# A nanobody interface on Cas2

The starting design was a 125-residue nanobody (VHH), modelled with all three CDRs against the CRISPR-associated endoribonuclease Cas2 from Erysipelotrichaceae. Nothing was measured in the lab: every structure and every effect was a computed prediction.

Target sequence: MRLMVAFDLPMVSKRDKRVYTKFRKFLMDDGFIMMQFSVYTRFCRNQADADKHIQRVKSNSPDTGNVRILSITEKQFEDMLLIVGTAIPTGREVDKKFTLVIE

Starting design: QVQLVESGGGSVQAGGSLRLSCAASGKIGSDYYLGWFRQAPGKEREGVAALNLAFGTTYYADSVKGRFTVSLDNAKNTVYLQMNSLKPEDTALYYCAAYNPGTPSGGGEVEADYWGQGTQVTVSA

Structure prediction before any mutation:
Amino acid sequence: MRLMVAFDLPMVSKRDKRVYTKFRKFLMDDGFIMMQFSVYTRFCRNQADADKHIQRVKSNSPDTGNVRILSITEKQFEDMLLIVGTAIPTGREVDKKFTLVIE
Amino acid sequence: QVQLVESGGGSVQAGGSLRLSCAASGKIGSDYYLGWFRQAPGKEREGVAALNLAFGTTYYADSVKGRFTVSLDNAKNTVYLQMNSLKPEDTALYYCAAYNPGTPSGGGEVEADYWGQGTQVTVSA
Repeated sequence: MRLMVAFDLPMVSKRDKRVYTKFRKFLMDDGFIMMQFSVYTRFCRNQADADKHIQRVKSNSPDTGNVRILSITEKQFEDMLLIVGTAIPTGREVDKKFTLVIE
Repeated sequence: QVQLVESGGGSVQAGGSLRLSCAASGKIGSDYYLGWFRQAPGKEREGVAALNLAFGTTYYADSVKGRFTVSLDNAKNTVYLQMNSLKPEDTALYYCAAYNPGTPSGGGEVEADYWGQGTQVTVSA
């Protein structure tokens, strides 16, 4: 199963940028991968693993803007259509077929 | 290439209203904020309001909350700043900007990819 986090944060002041950067860093340190701007996904082994990471996102979310989280099946994630644009590698078979190299 | 052109600046007495426009030529990606910044003489440029293009949400500096409203007309590629209950301290050169906060930058400041030339707003006591 996958967790999807979508967020929309204030971006008016220098403090707003710091809050944005801190939350993005938390998501990446917690094993989320950017799928597209402000949309991050994480593989979870089971519901217990998903519930743990949902609580971590709740605890680390800023108190401004909007943060949303959705749990989906791996089948639903694999069936996601990319209508326009170029796919960012999602770590599917990360040890064999795809290596995510983003510098 | 995106160009931003502001208009609608002018002089008004305190308590008055003005509406600024920012016309965009070219395509701005949905991963951008469109925002209004201002710079008063002898002061640093400061953020006033922002619109997140991905979600259509708006954000404001505390000093303008409840008085200023940003909106978007997609058909005209134009962002508006409605300024009500204007105060002398709102006197500044107002800039439209397009920026992507996901771009790495030093100093933690909001840096814009595109800036307009600015439009002057003067509020008399």

Numbering is sequential along each chain and follows no antibody scheme. In CDR2, Asn52, Thr57 and Tyr59 hydrogen-bonded to the target's Asp8, with Phe55 packed alongside. The binder's Tyr33 and Tyr99 bonded to the backbone of the adjoining target loop and lay against its Met11. Binder Asp31 and Pro101 met target Phe37, while framework Glu44 formed a salt bridge with target Lys14. Each round altered the best design so far, called the reference, and was compared with it.

## CDR3 and the target's basic helix

Round 1 incorporated Val110Asn, which was predicted to boost affinity. This CDR3 side chain moved from the target's Lys17 to its Lys14. The backbones of binder Gly106 and Glu111 gained hydrogen bonds to target Lys17, while binder Gly102 lost its bond to target Arg24. The benefit may have come from the loop resettling as much as from the asparagine itself. The variant became the reference.

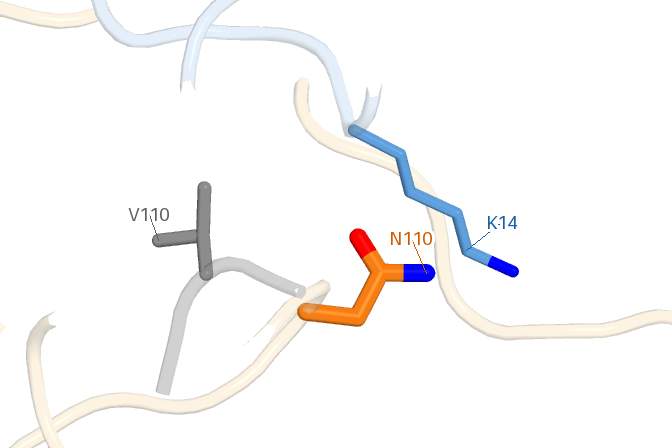
Val110Asn beside target Lys14, with the old binder laid onto the new pose, the old side chain gray, the new one orange and the target blue. Only one of the repeated predictions is pictured each time, with dashes for its possible hydrogen bonds; the discussion ignores those that don't recur across predictions.

Round 2 tested Asp31Leu with Glu109Trp, and the computed verdict was strongly detrimental. Asp31 had rested on target Phe37, and Glu109 had touched target Lys14 and paired with Arg18. The variant could not be placed reliably and was dropped. Removing an acid from a basic surface was a plausible cost, but the two changes were not separated.

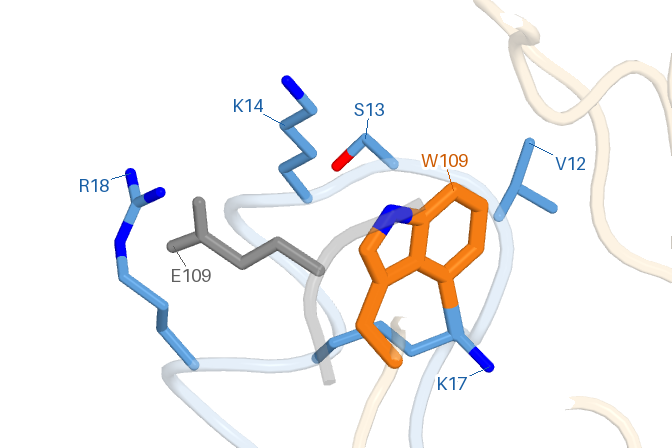
Glu109Trp near target Lys14, Lys17 and Arg18.

## CDR1 and CDR2 around target Asp8 and Phe37

In round 3, the variant with Tyr33Val and Phe55Glu had far lower predicted affinity than the reference and was set aside. No dependable pose emerged. Valine could not supply the tyrosine's hydrogen bond to the target's Leu9 backbone, and glutamate put a negative charge where a ring had covered target Asp8. Either could have hurt.

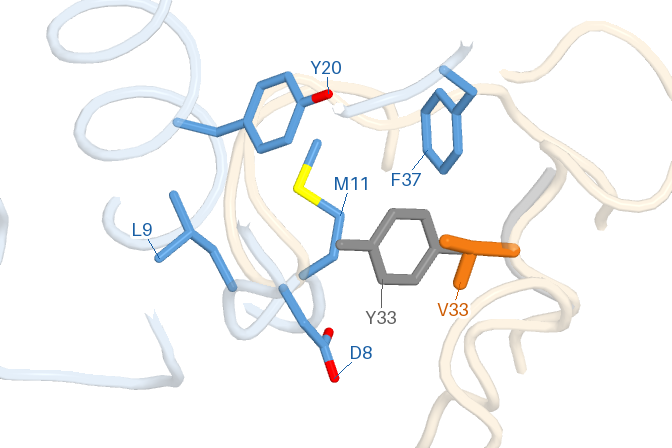
Tyr33Val laid onto the earlier design's pose, with target Leu9, Met11 and Phe37.

Round 4 gave reason to expect that Tyr59Phe made binding neither stronger nor weaker. The ring still lay over target Asp8, Leu9 and Pro10 but lost its hydrogen bond to Asp8, and binder Phe55 picked up target Ser38. The hydroxyl appeared dispensable, perhaps because other CDR2 residues also bonded to that aspartate. The reference was unchanged.

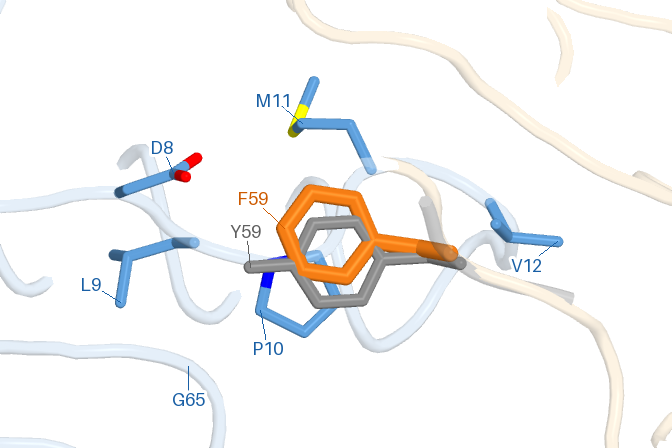
Tyr59Phe with target Asp8, Leu9 and Pro10.

Incorporating Lys27Gln and Asp31Trp in round 5 was predicted to reduce affinity. Lys27 had held no lasting contact, whereas Asp31 had leaned on target Phe37. That made the bulky tryptophan the likelier cause, although the variant's placement was too uncertain to show it. Neither change was kept.

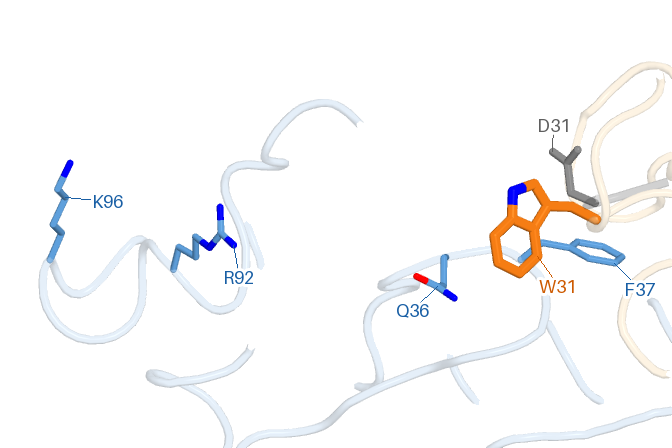
Asp31Trp near target Gln36 and Phe37.

## The target's Tyr20 and Arg24 patch

Round 6 assessed Gly102Gln, and the computed verdict was beneficial. In the reference, this CDR3 glycine had no stable partner. Glutamine hydrogen-bonded to target Tyr20 and Arg24 and packed against both, as well as Phe37, while binder Phe55 gained contact with target Ser38. A polar side chain seemed to suit the hydroxyl and guanidinium groups on this helix face. Gln102 entered the reference.

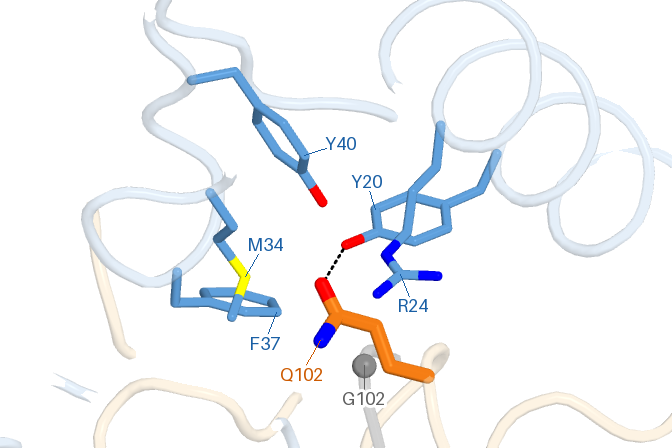
Gly102Gln with target Tyr20, Arg24 and Phe37.

With Tyr59Ala and Gln102His in round 7, predicted affinity was far lower than the reference's. Alanine reached only target Pro10, giving up Leu9 and all contact with Asp8. Histidine preserved the glutamine's packing and its bond to target Tyr20, but not the bond to Arg24. The missing ring at position 59 looked the greater loss, though both changes may have contributed. The pair was discarded.

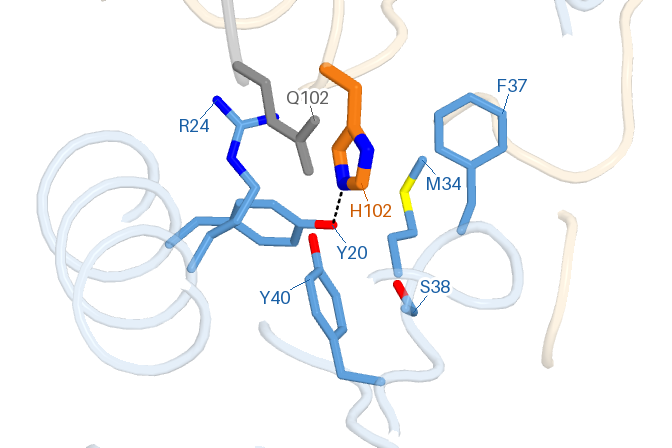
Gln102His among target Tyr20, Arg24 and Phe37.

## The CDR1 edge

After round 8, Lys27Glu was expected to leave binding about as strong as before. Neither side chain engaged the target consistently, which probably explained why reversing the charge mattered so little. Lys27 stayed.

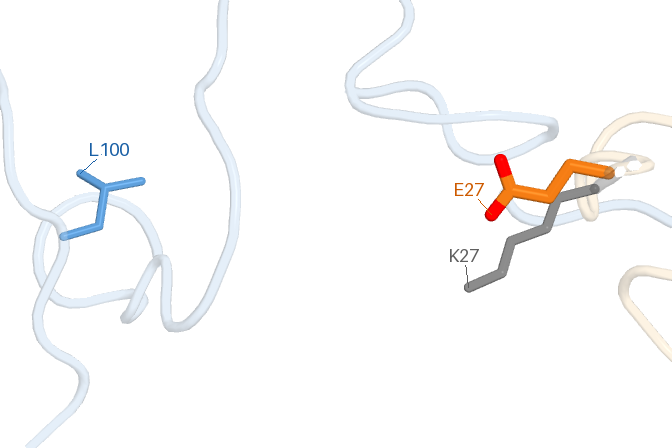
Lys27Glu shown with target Leu100.

Round 9 incorporated Lys27Arg, with no appreciable effect on predicted affinity. Arginine kept the positive charge and offered more hydrogen-bond donors, but it too found no regular partner and was not adopted.

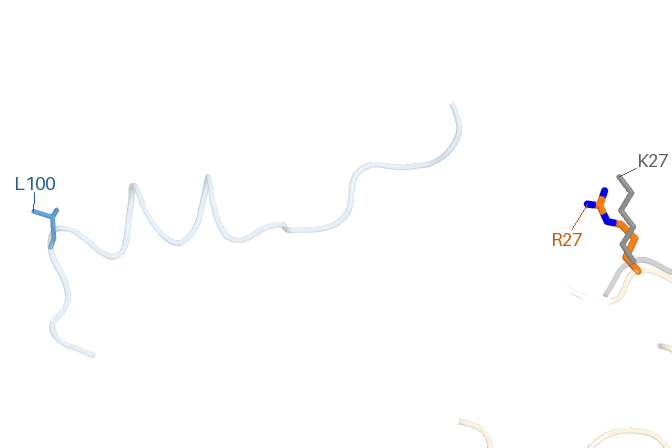
Lys27Arg shown with target Leu100.

Round 10 tested Ser30Glu, and the computed verdict was inconsequential. Serine and glutamate alike only grazed target Phe37. Binder Glu109 gained packing against target Arg18 without evident benefit, and the reference stood.

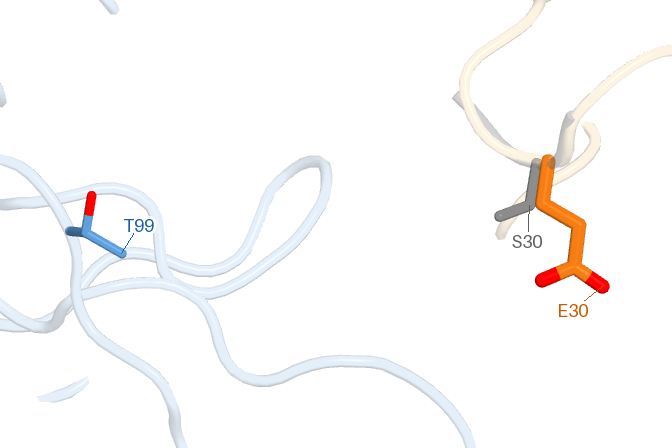
Ser30Glu shown with target Thr99.

## CDR2 and CDR3 across the target face

In round 11, Tyr59Phe with Gln102Asp gave higher predicted affinity than the reference. Asp102 kept the hydrogen bond to target Tyr20 and formed a salt bridge with Arg24, though it no longer touched Phe37. Phe59 held target Leu9 and Pro10 but lost Asp8, and binder Glu109 settled against target Arg18. Since Tyr59Phe alone had been neutral on an earlier reference, the new charge pair was the likelier source of the gain. Both changes were carried forward.

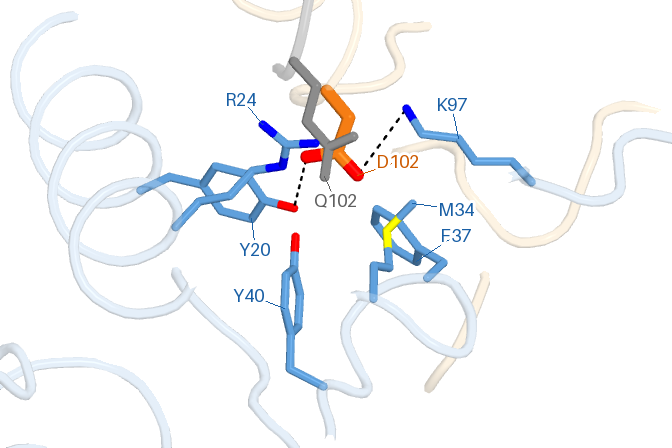
Gln102Asp with target Tyr20, Arg24 and Phe37.

Round 12 gave reason to expect that Ala54Tyr with Asn110Gln made binding weaker. Tyr54 stayed on target Phe37 and added a hydrogen bond to Gln36, but Gln110 let go of target Lys14 and the pose shifted. Binder Phe55, Gly108 and Glu109 lost contacts with target Ser38, Lys17 and Lys14, respectively. Those losses apparently outweighed the new bond, whichever change caused them, and neither was retained.

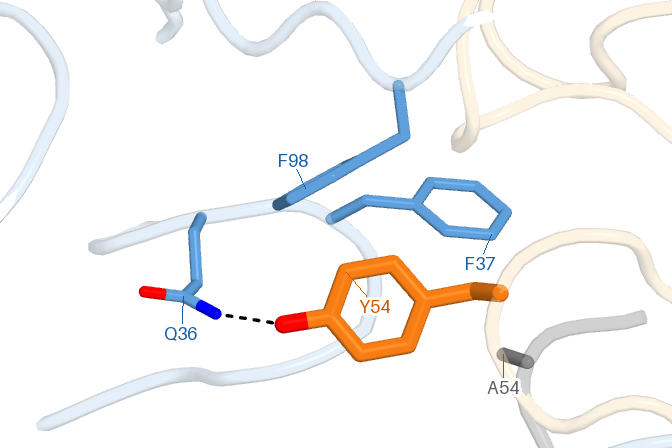
Ala54Tyr near target Gln36, Phe37 and Phe98.

Incorporating Ala54Val and Phe55Lys in round 13 was predicted to reduce affinity sharply. Val54 lost the alanine's contact with target Phe37. Lys55 remained against target Asp8 and bonded to the Phe7 backbone, but no longer met Ser38, and binder Glu109 lost its packing on target Arg18. CDR2 may have fitted best with a small residue beside an aromatic one, though neither position was tested alone. The reference kept both original residues.

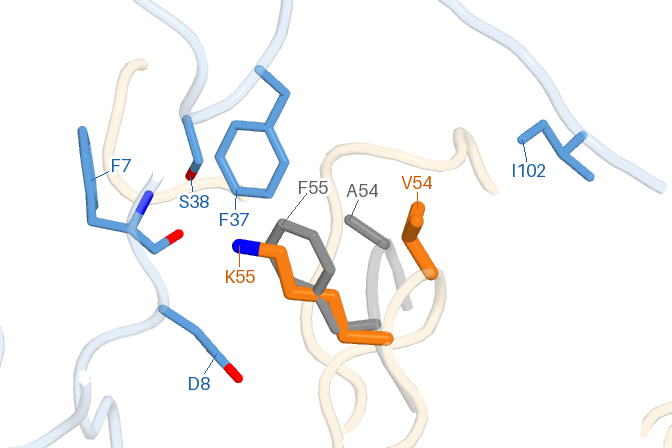
Phe55Lys and Ala54Val with target Phe7, Asp8, Phe37 and Ser38.

## CDR1 against target Leu9 and Phe37

Round 14 assessed Tyr33Phe, and the computed verdict was detrimental. The ring still packed against target Met11, but the hydrogen bond to the Leu9 backbone disappeared. As only a hydroxyl had been removed, that bond probably mattered, in contrast to the one tested at binder position 59. Tyr33 was retained.

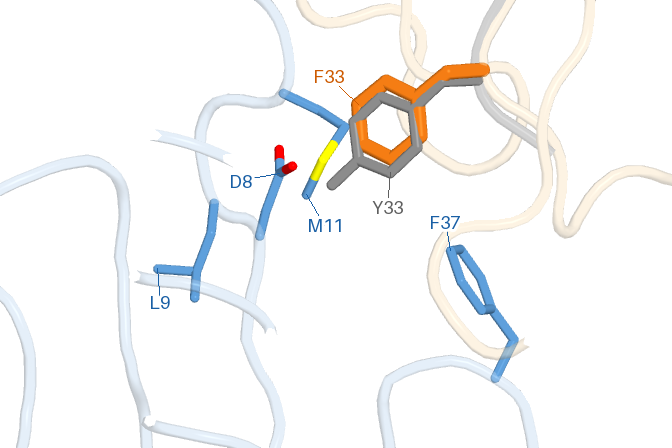
Tyr33Phe beside target Leu9 and Met11.

For Asp31Tyr in round 15, predicted affinity fell far below the reference's. Tyrosine lay on target Phe37 as aspartate had, while binder Asn100 gained contact with that ring and binder Ala54 lost it. This modest exchange did not explain so large a drop. Asp31 remained.

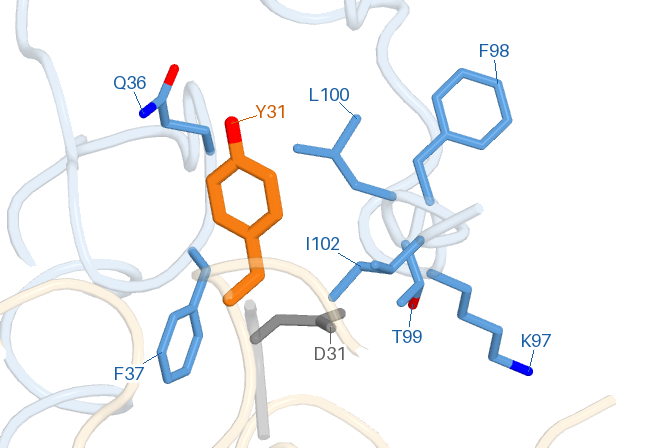
Asp31Tyr with target residues including Gln36, Phe37 and Lys97.

## CDR3 and CDR2 along the target's Met11 loop

Round 16 gave reason to expect that Pro104Gly with Asn110Ile made binding stronger. Position 104 had no persistent contact before or after, while Ile110 left target Lys14 for Met11, Val12 and Lys17. The pose shifted: binder Pro101 reached target Lys17, binder Asp102 reached Phe37, and binder Glu109 formed a salt bridge with Lys14. Target Lys17 lost its contacts with binder Tyr99, Gly106 and Gly108. Isoleucine plausibly suited the nonpolar patch, and glycine may have let the loop adjust, but their shares were unresolved. Both joined the reference.

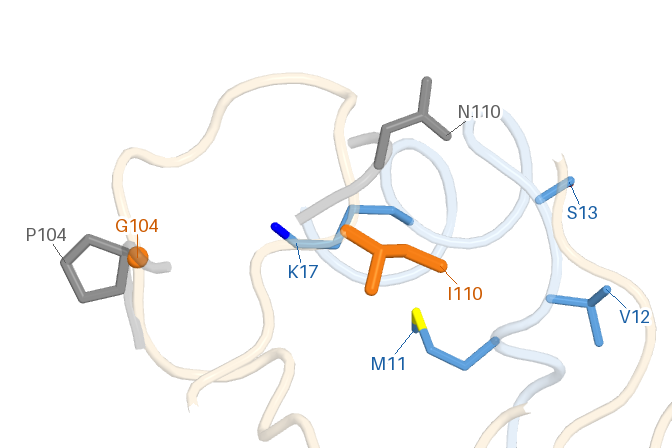
Asn110Ile and Pro104Gly with target Met11, Val12, Ser13 and Lys17, the old binder laid onto the new pose.

Round 17 incorporated Asn52Leu, which was predicted to reduce affinity. Leucine touched target Asp8 but could not hydrogen-bond to it, probably leaving the carboxylate less well satisfied. Binder Ala54 and Phe55 also came away from target Phe37 and Ser38, respectively, although binder Ile110 gained target Ser13. The change was dropped.

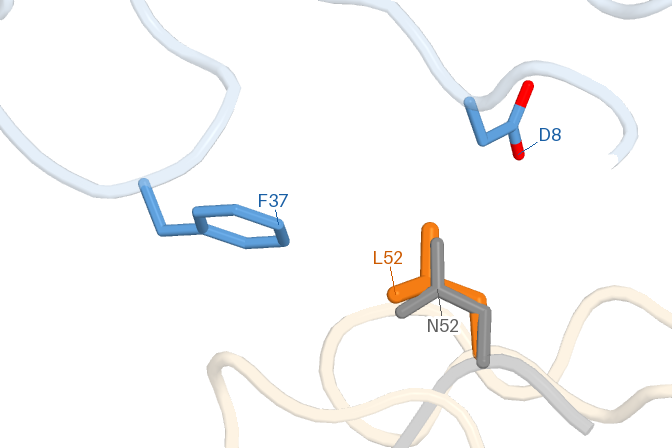
Asn52Leu with target Asp8 and Phe37.

Round 18 tested Phe59Arg, and the computed verdict was inconsequential. Arginine kept the packing on target Asp8, Leu9 and Pro10, adding a salt bridge to Asp8 and hydrogen bonds to the Asp8 and Leu9 backbone. Binder Phe55 gained target Phe7, while binder Ile110 lost target Val12. The cost of desolvating and ordering a flexible, charged side chain may have offset the new bonds. Phe59 stayed.

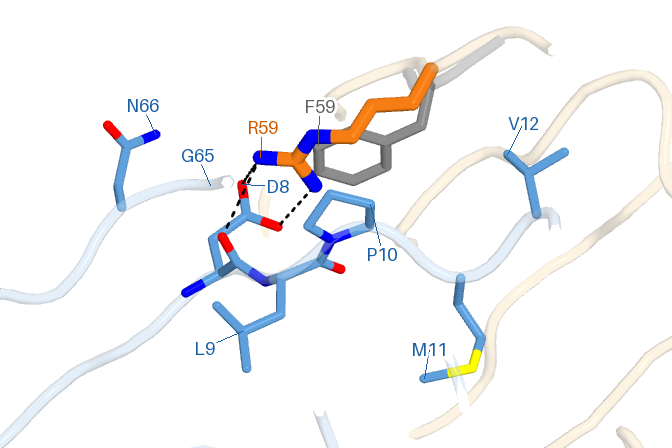
Phe59Arg with target Asp8, Leu9 and Pro10.

## The whole interface

The best design was the reference set in round 16, which differed from the start by Tyr59Phe, Gly102Asp, Pro104Gly and Val110Ile. Its predicted binding was far better than the starting design's, and its interface was modelled with confidence.

Final design: QVQLVESGGGSVQAGGSLRLSCAASGKIGSDYYLGWFRQAPGKEREGVAALNLAFGTTFYADSVKGRFTVSLDNAKNTVYLQMNSLKPEDTALYYCAAYNPDTGSGGGEIEADYWGQGTQVTVSA

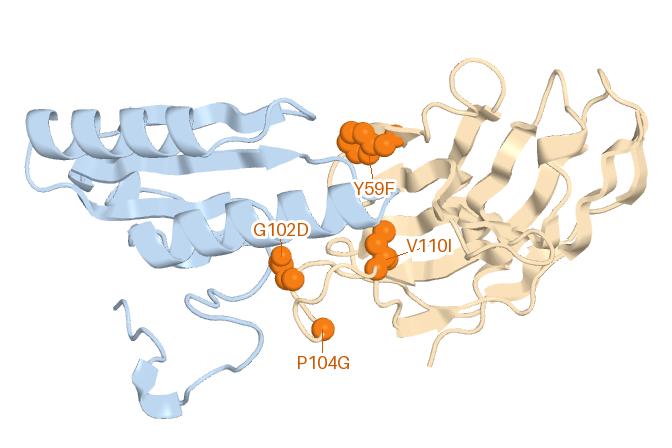
The final complex, with the target pale blue, the binder pale orange and the side chains that differ from the start as orange spheres.

The predictions favored a polar side chain at binder position 102, facing target Tyr20 and Arg24, with aspartate the apparent best of those tried. They also favored hydrogen-bond donors at Tyr33, for the target's Leu9 backbone, and at Asn52, for its Asp8. Position 59 seemed to need enough bulk to cover target Leu9 and Pro10, and tyrosine, phenylalanine and arginine all served. Isoleucine at 110, paired with glycine at 104, suited the surface around target Met11 and Val12. Binder Glu44, Thr57, Tyr99 and Pro101 also held the final interface but were never varied.

The predictions argued against large or hydrophobic replacements for binder Asp31 and against removing the donors at 33 and 52. On the weaker evidence of paired changes, they also disfavored enlarging Ala54, putting a charge at 55, shrinking 59 to alanine, and trading Glu109 for tryptophan beside the target's basic helix. The changes tried alone at positions 27 and 30 made little predicted difference.